Client: The target is UPF0434 protein CMI03_12120.

Target sequence: MDKQLLSMLVCPLCKGKLKLDSDAAELLCTFDGLAFPIQDGVPVMLEGEARRMSEEEKLEKAEKAAKPAAQE

Starting nanobody, numbered sequentially along the chain: EVQLVESGGGLVQPGGSLRLSCAASGFNVYNYFLYWVRQAPGKGLEWVSEISSISPTPKYPQSVRGRFTISRDNAKNTLYLQMNSLRPEDTAVYYCAKEPGLVYLDDIRIEDLVRGQGTLVTVSS

Modelled complex:
């Protein structure tokens, strides 16, 4: 799957943008709390195949990427 | 702890070749979008290559296409850049880099990449 094509994928429920979690190999909808697996480079964009995140994980994963370089 | 350590830079004549290495630790190179970026003296950062497991073809800007080849060895957790037909304008500090964690793919900016300390490549007669 091309990176440009991956960036066009949206949550099937809310149509929101998805975050990439490279460590987990998942595309995350932090609004609906769904984590869609990426299997052999192919996203599985089905609600029934998605891992559900707890409210704590949703908030944690909704944060921006690691601290900006200007922060100490 | 995430670390990226570049090596293999040096002085080379125009038309020469050089292979850069990037030893990664604290993360699995297979799971990330990985990059080589460079900074010429007095210039900003320039993207020179991209590879990932979920993008089937490595990507290059026109300035290096056909001359540079990115590759990785997942077993050694190491990224490589083979540079052929080097030109004086390729003189720069070369960095290997990865995307920051938890990002939208359309929002990955070169200045936000996590990069190592760099290795100097000088192409001169």
């Amino acid at each position: 799957m091309d990176k440009q094509l991956l960036s066009m994928l949206v949550c099937p429920l809310c149509k929101g943008k998805l975050k990439l979690d490279s460590d987990a190999a998942e595309l995350l909808c932090t609004f609906d709390g769904l984590a869609f697996p990426i299997q052999d480079g192919v996203p599985v964009m089905l609600e029934g195949e998605a891992r559900r995140m707890s409210e704590e994980e949703k908030l944690e994963k909704a944060e921006k990427a690691a601290k900006p370089a200007a922060q100490e | 702890e995430v670390q990226l350590v570049e090596s293999g830079g040096g002085l080379v004549q125009p038309g020469g070749s050089l292979r850069l290495s990037c030893a990664a630790s604290g993360f699995n190179v297979y799971n990330y979008f990985l990059y080589w970026v460079r900074q010429a003296p007095g210039k900003g950062l320039e993207w020179v290559s991209e590879i990932s497991s979920i993008s089937p073809t490595p990507k290059y800007p026109q300035s290096v296409r056909g001359r540079f080849t990115i590759s990785r060895d997942n077993a050694k957790n190491t990224l490589y850049l083979q540079m052929n037909s080097l030109r004086p304008e390729d003189t720069a500090v070369y960095y290997c880099a990865k995307e920051p964690g938890l990002v939208y793919l359309d929002d990955i900016r070169i200045e936000d990449l996590v990069r190592g300390q760099g290795t100097l490549v000088t192409v001169s007669s």

All structures and binding outcomes here are computed rather than measured.

Is the binder's Y35→E variant expected to keep, gain or lose binding?

Consultant: It is likely to keep it. In CDR1, a hydrogen bond to target K3 becomes a salt bridge, while binder K59 loses its salt bridge to target D2. Either side chain appears to suit the lysine. The starting design remains the incumbent, the best so far and the base for further edits.

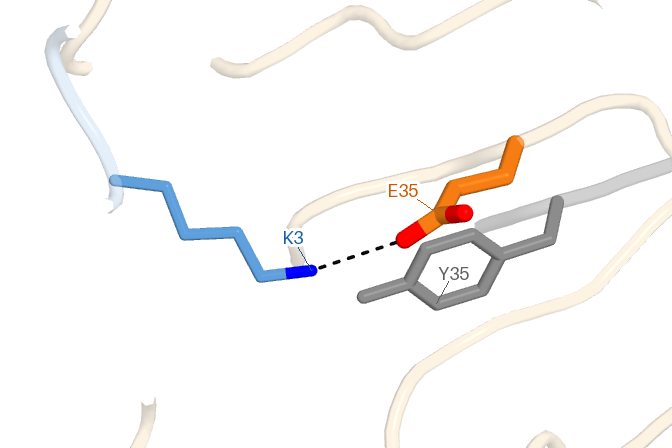
Y35→E beside target K3, with the old side chain gray, the new one orange and target residues blue. Here and below, any dashes link polar atoms that lie close in one sampled model; the discussion ignores those that don't recur across predictions.

Client: What would you expect from I54→F?

Consultant: Expect stronger binding, probably. This CDR2 residue keeps its backbone hydrogen bond with target M1 and its packing against L6 and I38, and now reaches G41 too. Binder F33 also meets target L6. The larger ring seems to fill this hydrophobic patch more completely, and the design becomes the incumbent.

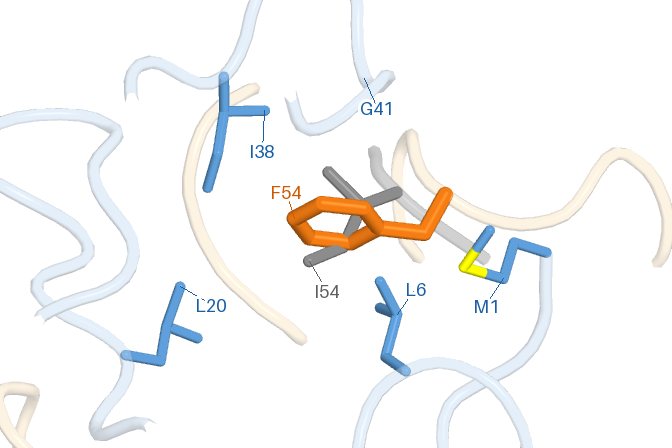
I54→F among target M1, L6, L20, I38 and G41.

Client: Does L105→I with D107→E improve affinity?

Consultant: Yes, predicted affinity improves. In CDR3, I105 touches target K3, L6, S7 and L20, just as leucine does. D107 has no stable partner, whereas the longer E107 forms a salt bridge with target K17. That may outweigh a lost backbone hydrogen bond between binder L102 and target L20, though this design cannot separate the edits. Both carry forward.

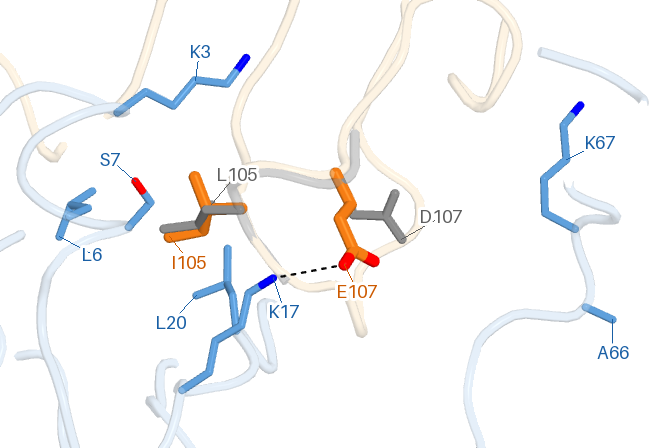
L105→I and D107→E with target K3, L6, S7, K17 and L20.

Client: Say whether Y35→E with I105→D raises binding.

Consultant: It doesn't; predicted binding falls sharply, and no reliable bound arrangement emerges. In the incumbent, Y35 hydrogen-bonds to target K3 and I105 lies against a patch that includes L6 and L20. Since Y35→E alone is tolerated in the starting design, a charge beside those leucines is the likelier problem. Neither edit is kept.

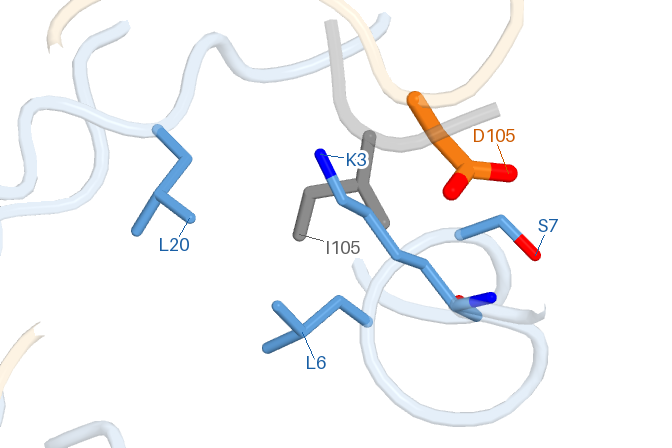
I105→D with target K3, L6, S7 and L20.

Client: Should N31→G with I108→M keep, gain or lose binding?

Consultant: It is likely to lose a great deal. N31 in CDR1 hydrogen-bonds to the backbone of target S22, while glycine makes no lasting contact. Binder position 108 only grazes target K3 either way. The missing bond and a floppier loop could explain the drop, but the methionine cannot be cleared. The incumbent stands.

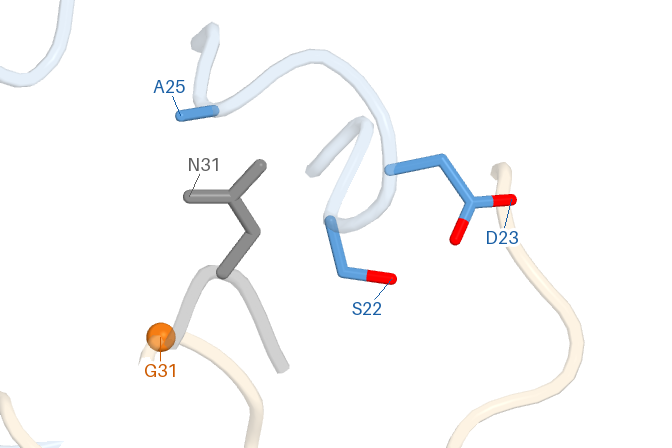
N31→G near target S22, D23 and A25.

Client: What would you expect if Y32→H were applied?

Consultant: Expect weaker binding, likely. The CDR1 tyrosine rests against target S22 and D23 and hydrogen-bonds to D23. Histidine preserves that bond and the S22 contact but gives up the packing on D23, which suggests that the larger ring's surface matters. Y32 stays.

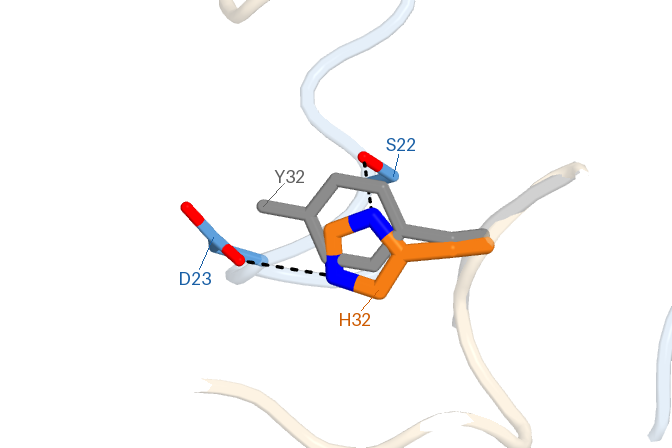
Y32→H beside target S22 and D23.

Client: Does S53→T with Y104→L improve affinity?

Consultant: No, modelled affinity drops steeply. In CDR2, T53 settles against target G41, which serine only brushes. In CDR3, however, Y104 spans target K17, L18 and K19, while leucine reaches only K19, and binder E107 loses its salt bridge to K17. The reduced coverage plausibly outweighs the gains, although neither edit is isolated. Both are dropped.

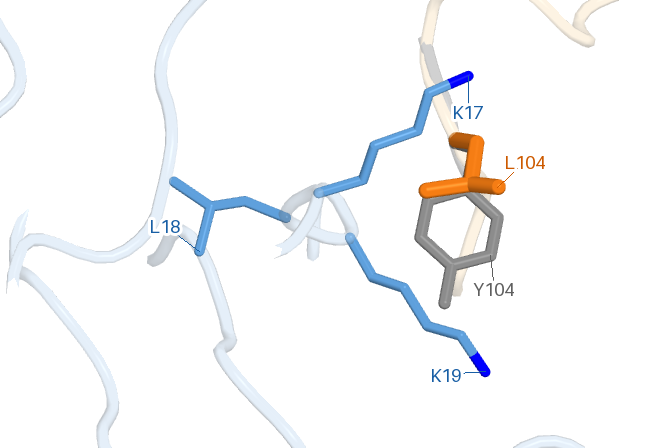
Y104→L with target K17, L18 and K19.

Client: Say whether L102→D with D106→E raises binding.

Consultant: It doesn't; computed binding is far lower, with no trustworthy pose to inspect. In the incumbent's CDR3, L102 sits against target K19, D21 and K61, and D106 pairs with target K17. Aspartate at 102 might forfeit that packing and repel D21, but the longer acid at 106 could contribute too. The incumbent holds.

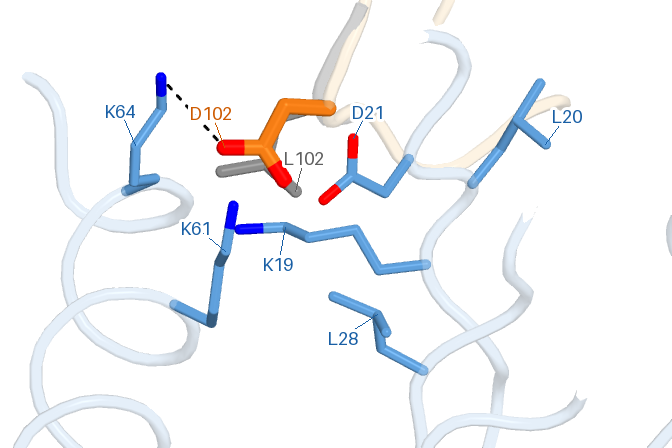
L102→D among target K19, L20, D21, L28, K61 and K64.

Client: Is Y32→S expected to keep, gain or lose binding?

Consultant: It is likely to lose binding. Serine hardly reaches target S22 and has neither of tyrosine's interactions with D23. Binder N28 and N31 pick up contacts with that stretch, apparently too little to compensate. As with histidine, a smaller side chain fares worse, so tyrosine is retained.

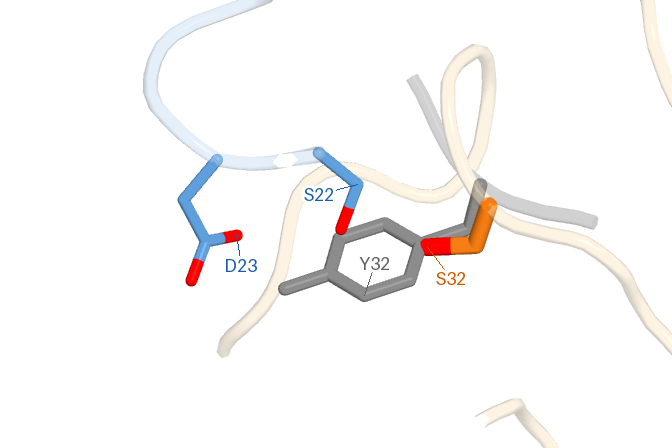
Y32→S beside target S22 and D23.

Client: What would you expect from G101→E with V103→D?

Consultant: Expect much weaker binding, with no dependable placement on the target. In the incumbent, G101 and V103 of CDR3 form backbone-to-backbone hydrogen bonds with target S22 and L20, respectively. Such bonds depend on loop shape, which either replacing glycine or adding charge could disturb. Neither edit carries forward.

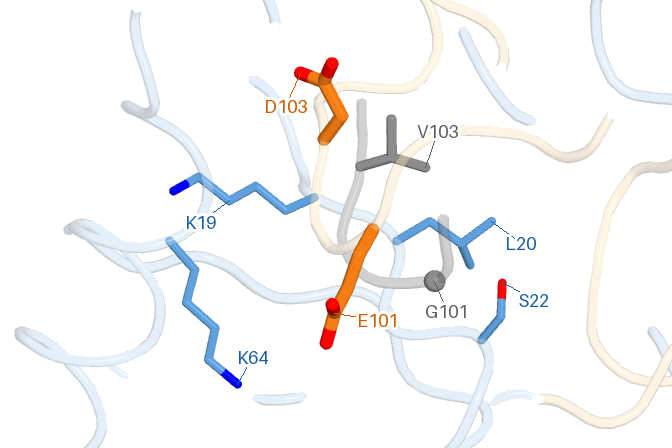
G101→E and V103→D with target K19, L20, S22 and K64.

Client: Does E107→Y improve affinity?

Consultant: No, predicted affinity drops heavily. The salt bridge to target K17 disappears, and the tyrosine leans on target P68 instead. New contacts around target S22 and L20 do not rescue the design. This single edit supports the inference that the charge pair with K17 is valuable, and E107 stays.

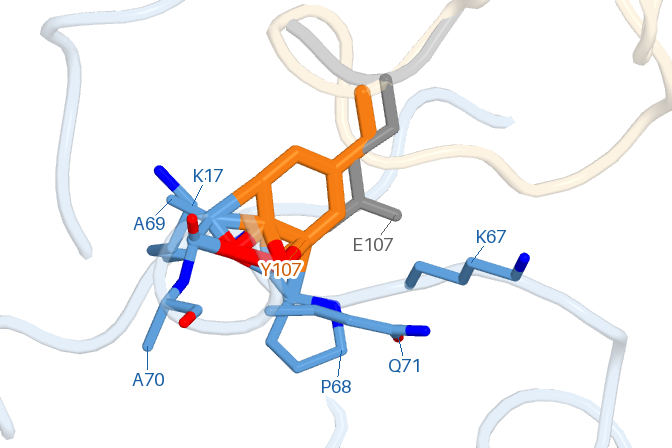
E107→Y with target K17 and the stretch from K67 to Q71.

Client: Say whether I105→F with E107→N raises binding.

Consultant: It doesn't; it is predicted to lower it greatly. F105 retains isoleucine's contacts and adds target L27, but neutral N107 has no steady partner. Losing the bridge to target K17 again accompanies a large drop, so it may be the cause, and phenylalanine's own effect remains unknown. The incumbent is unchanged.

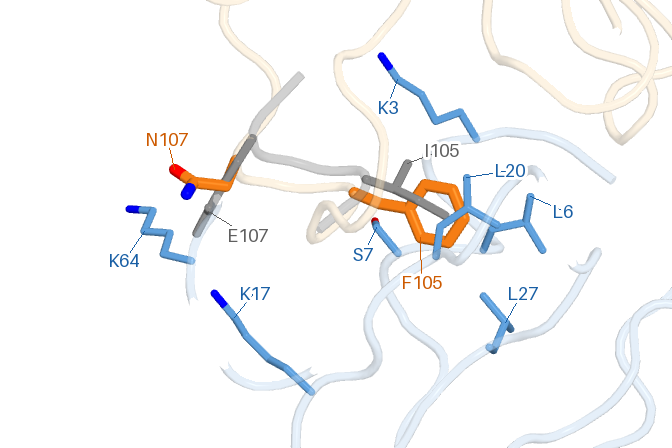
I105→F and E107→N with target K3, L6, S7, K17, L20 and L27.

Client: Should F33→Q keep, gain or lose binding?

Consultant: A large loss is likely. F33 in CDR1 contacts target K3, L6 and L20, whereas glutamine holds only K3. Binder F54 also slips off target L6. A polar amide seems a poor substitute for an aromatic ring against these leucines, so F33 remains.

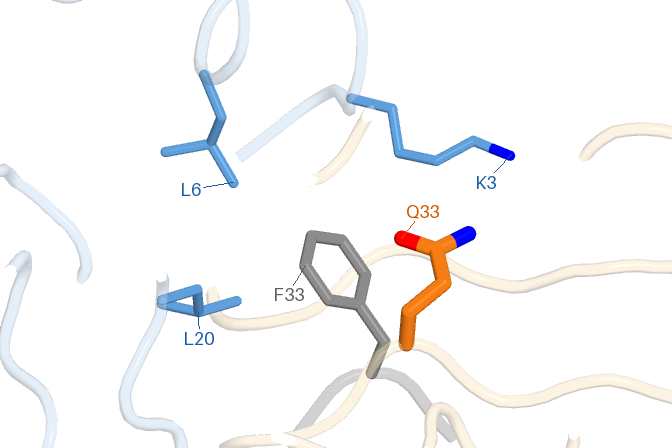
F33→Q beside target K3, L6 and L20.

Client: What would you expect if Y104→N were applied?

Consultant: Expect far weaker binding, probably. Asparagine makes a hydrogen bond to target K19 but surrenders tyrosine's packing across K17, L18 and K19. Lysines have long hydrocarbon stems that a ring can lie against, and that broad contact appears to be worth more than the new bond. Y104 stays.

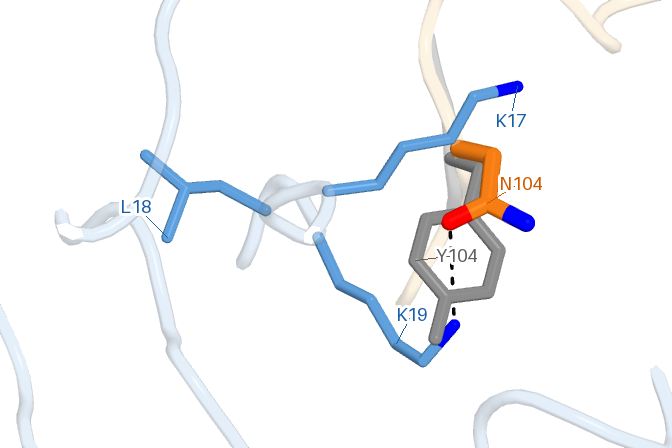
Y104→N with target K17, L18 and K19.

Client: Does E99→D improve affinity?

Consultant: Yes, computed affinity improves. Both acids hydrogen-bond from CDR3 to target S22, and binder D106 now also rests against target S7. The shorter side chain may let the loop sit more snugly, though the contacts do not fully explain the gain. This design becomes the incumbent.

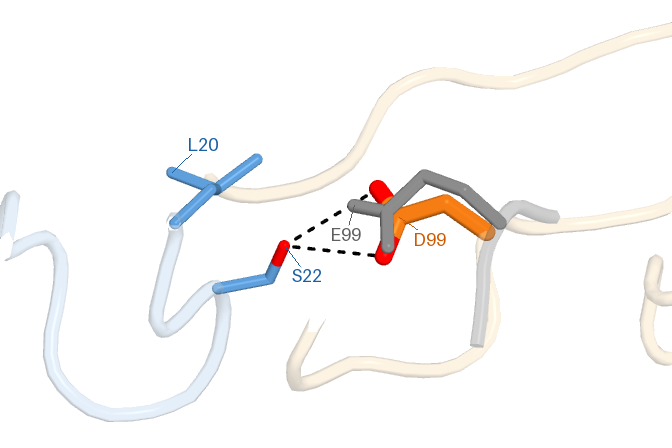
E99→D near target L20 and S22.

Client: Say whether D106→S raises binding.

Consultant: It doesn't; expected binding is lower. Aspartate touches target S7 and forms a salt bridge with K17, while the small, neutral serine merely skims both. K17 seems to favor having this acid as well as binder E107, so D106 is kept.

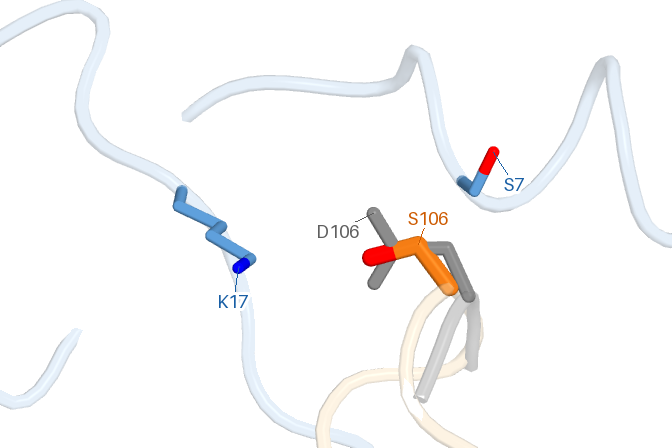
D106→S beside target S7 and K17.

Client: Is E50→Y expected to keep, gain or lose binding?

Consultant: It is likely to lose binding by a wide margin. E50 in CDR2 forms a salt bridge with target K3. Tyrosine lies against that lysine but cannot balance its charge, which probably accounts for the drop. Binder D106 also loses its packing on target S7. The incumbent stands.

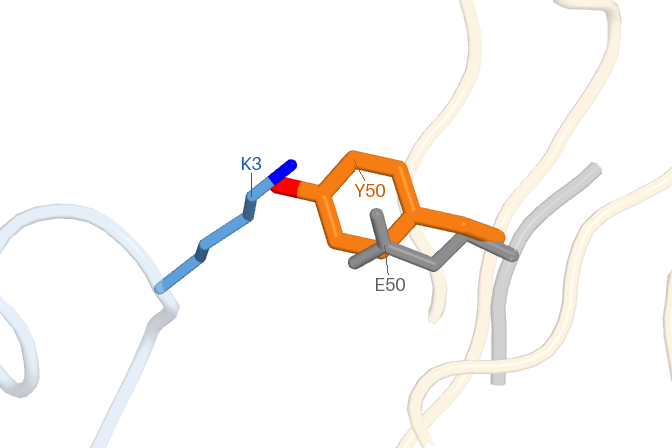
E50→Y beside target K3.

Client: What would you expect from S55→V?

Consultant: Expect weaker binding, likely. S55 in CDR2 scarcely meets target M1, while valine presses against D2 and K3. However, binder F54 loses its backbone hydrogen bond with M1, and Y32 and D106 lose packing on target D23 and S7, respectively. The branched side chain may nudge the binder out of position. The edit is dropped.

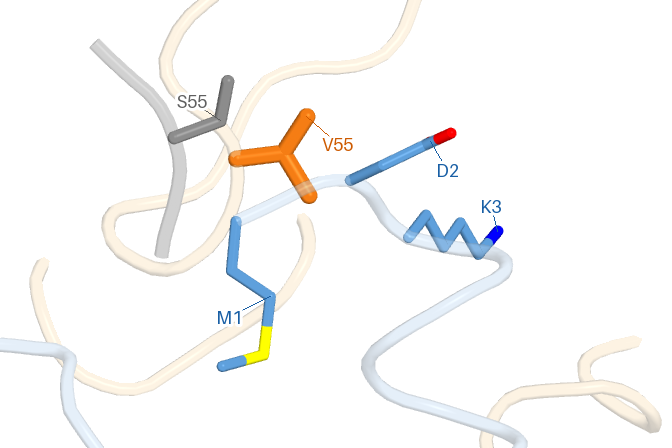
S55→V with target M1, D2 and K3.

Client: Which design is best overall?

Consultant: The incumbent carrying I54→F, E99→D, L105→I and D107→E. It is predicted to bind far better than the starting design, with a confidently modelled interface.

Its sequence: EVQLVESGGGLVQPGGSLRLSCAASGFNVYNYFLYWVRQAPGKGLEWVSEISSFSPTPKYPQSVRGRFTISRDNAKNTLYLQMNSLRPEDTAVYYCAKDPGLVYIDEIRIEDLVRGQGTLVTVSS

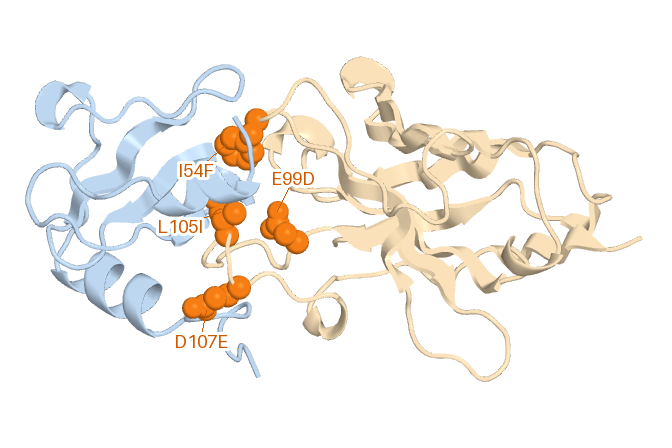
The whole final complex, with the target pale blue, the binder pale orange and the side chains that differ from the start as orange spheres.

Client: What does this target want from a binder?

Consultant: The predictions favor hydrophobic side chains over target L6, L20 and I38, a patch covered by binder F33, F54 and I105. They also favor acids facing the nearby lysines: binder E50 for target K3, and both D106 and E107 for target K17. Binder position 35 appears to accept tyrosine or glutamate.

Broad rings are preferred at binder Y32, against target S22 and D23, and Y104, across target K17 to K19. Binder N31 and the short acid D99 supply hydrogen bonds to target S22. Binder G101 and V103 pair with the target's backbone, with L102 packing between them.

The predictions argue against shrinking those tyrosines, making position 33 polar, removing the acids that meet the lysines, or putting valine at 55. Designs with new acids at 101 to 103 or at 105 also fare badly, though that evidence comes from paired edits. An added contact seems a poor trade when it costs an existing salt bridge to a target lysine or broad aromatic packing.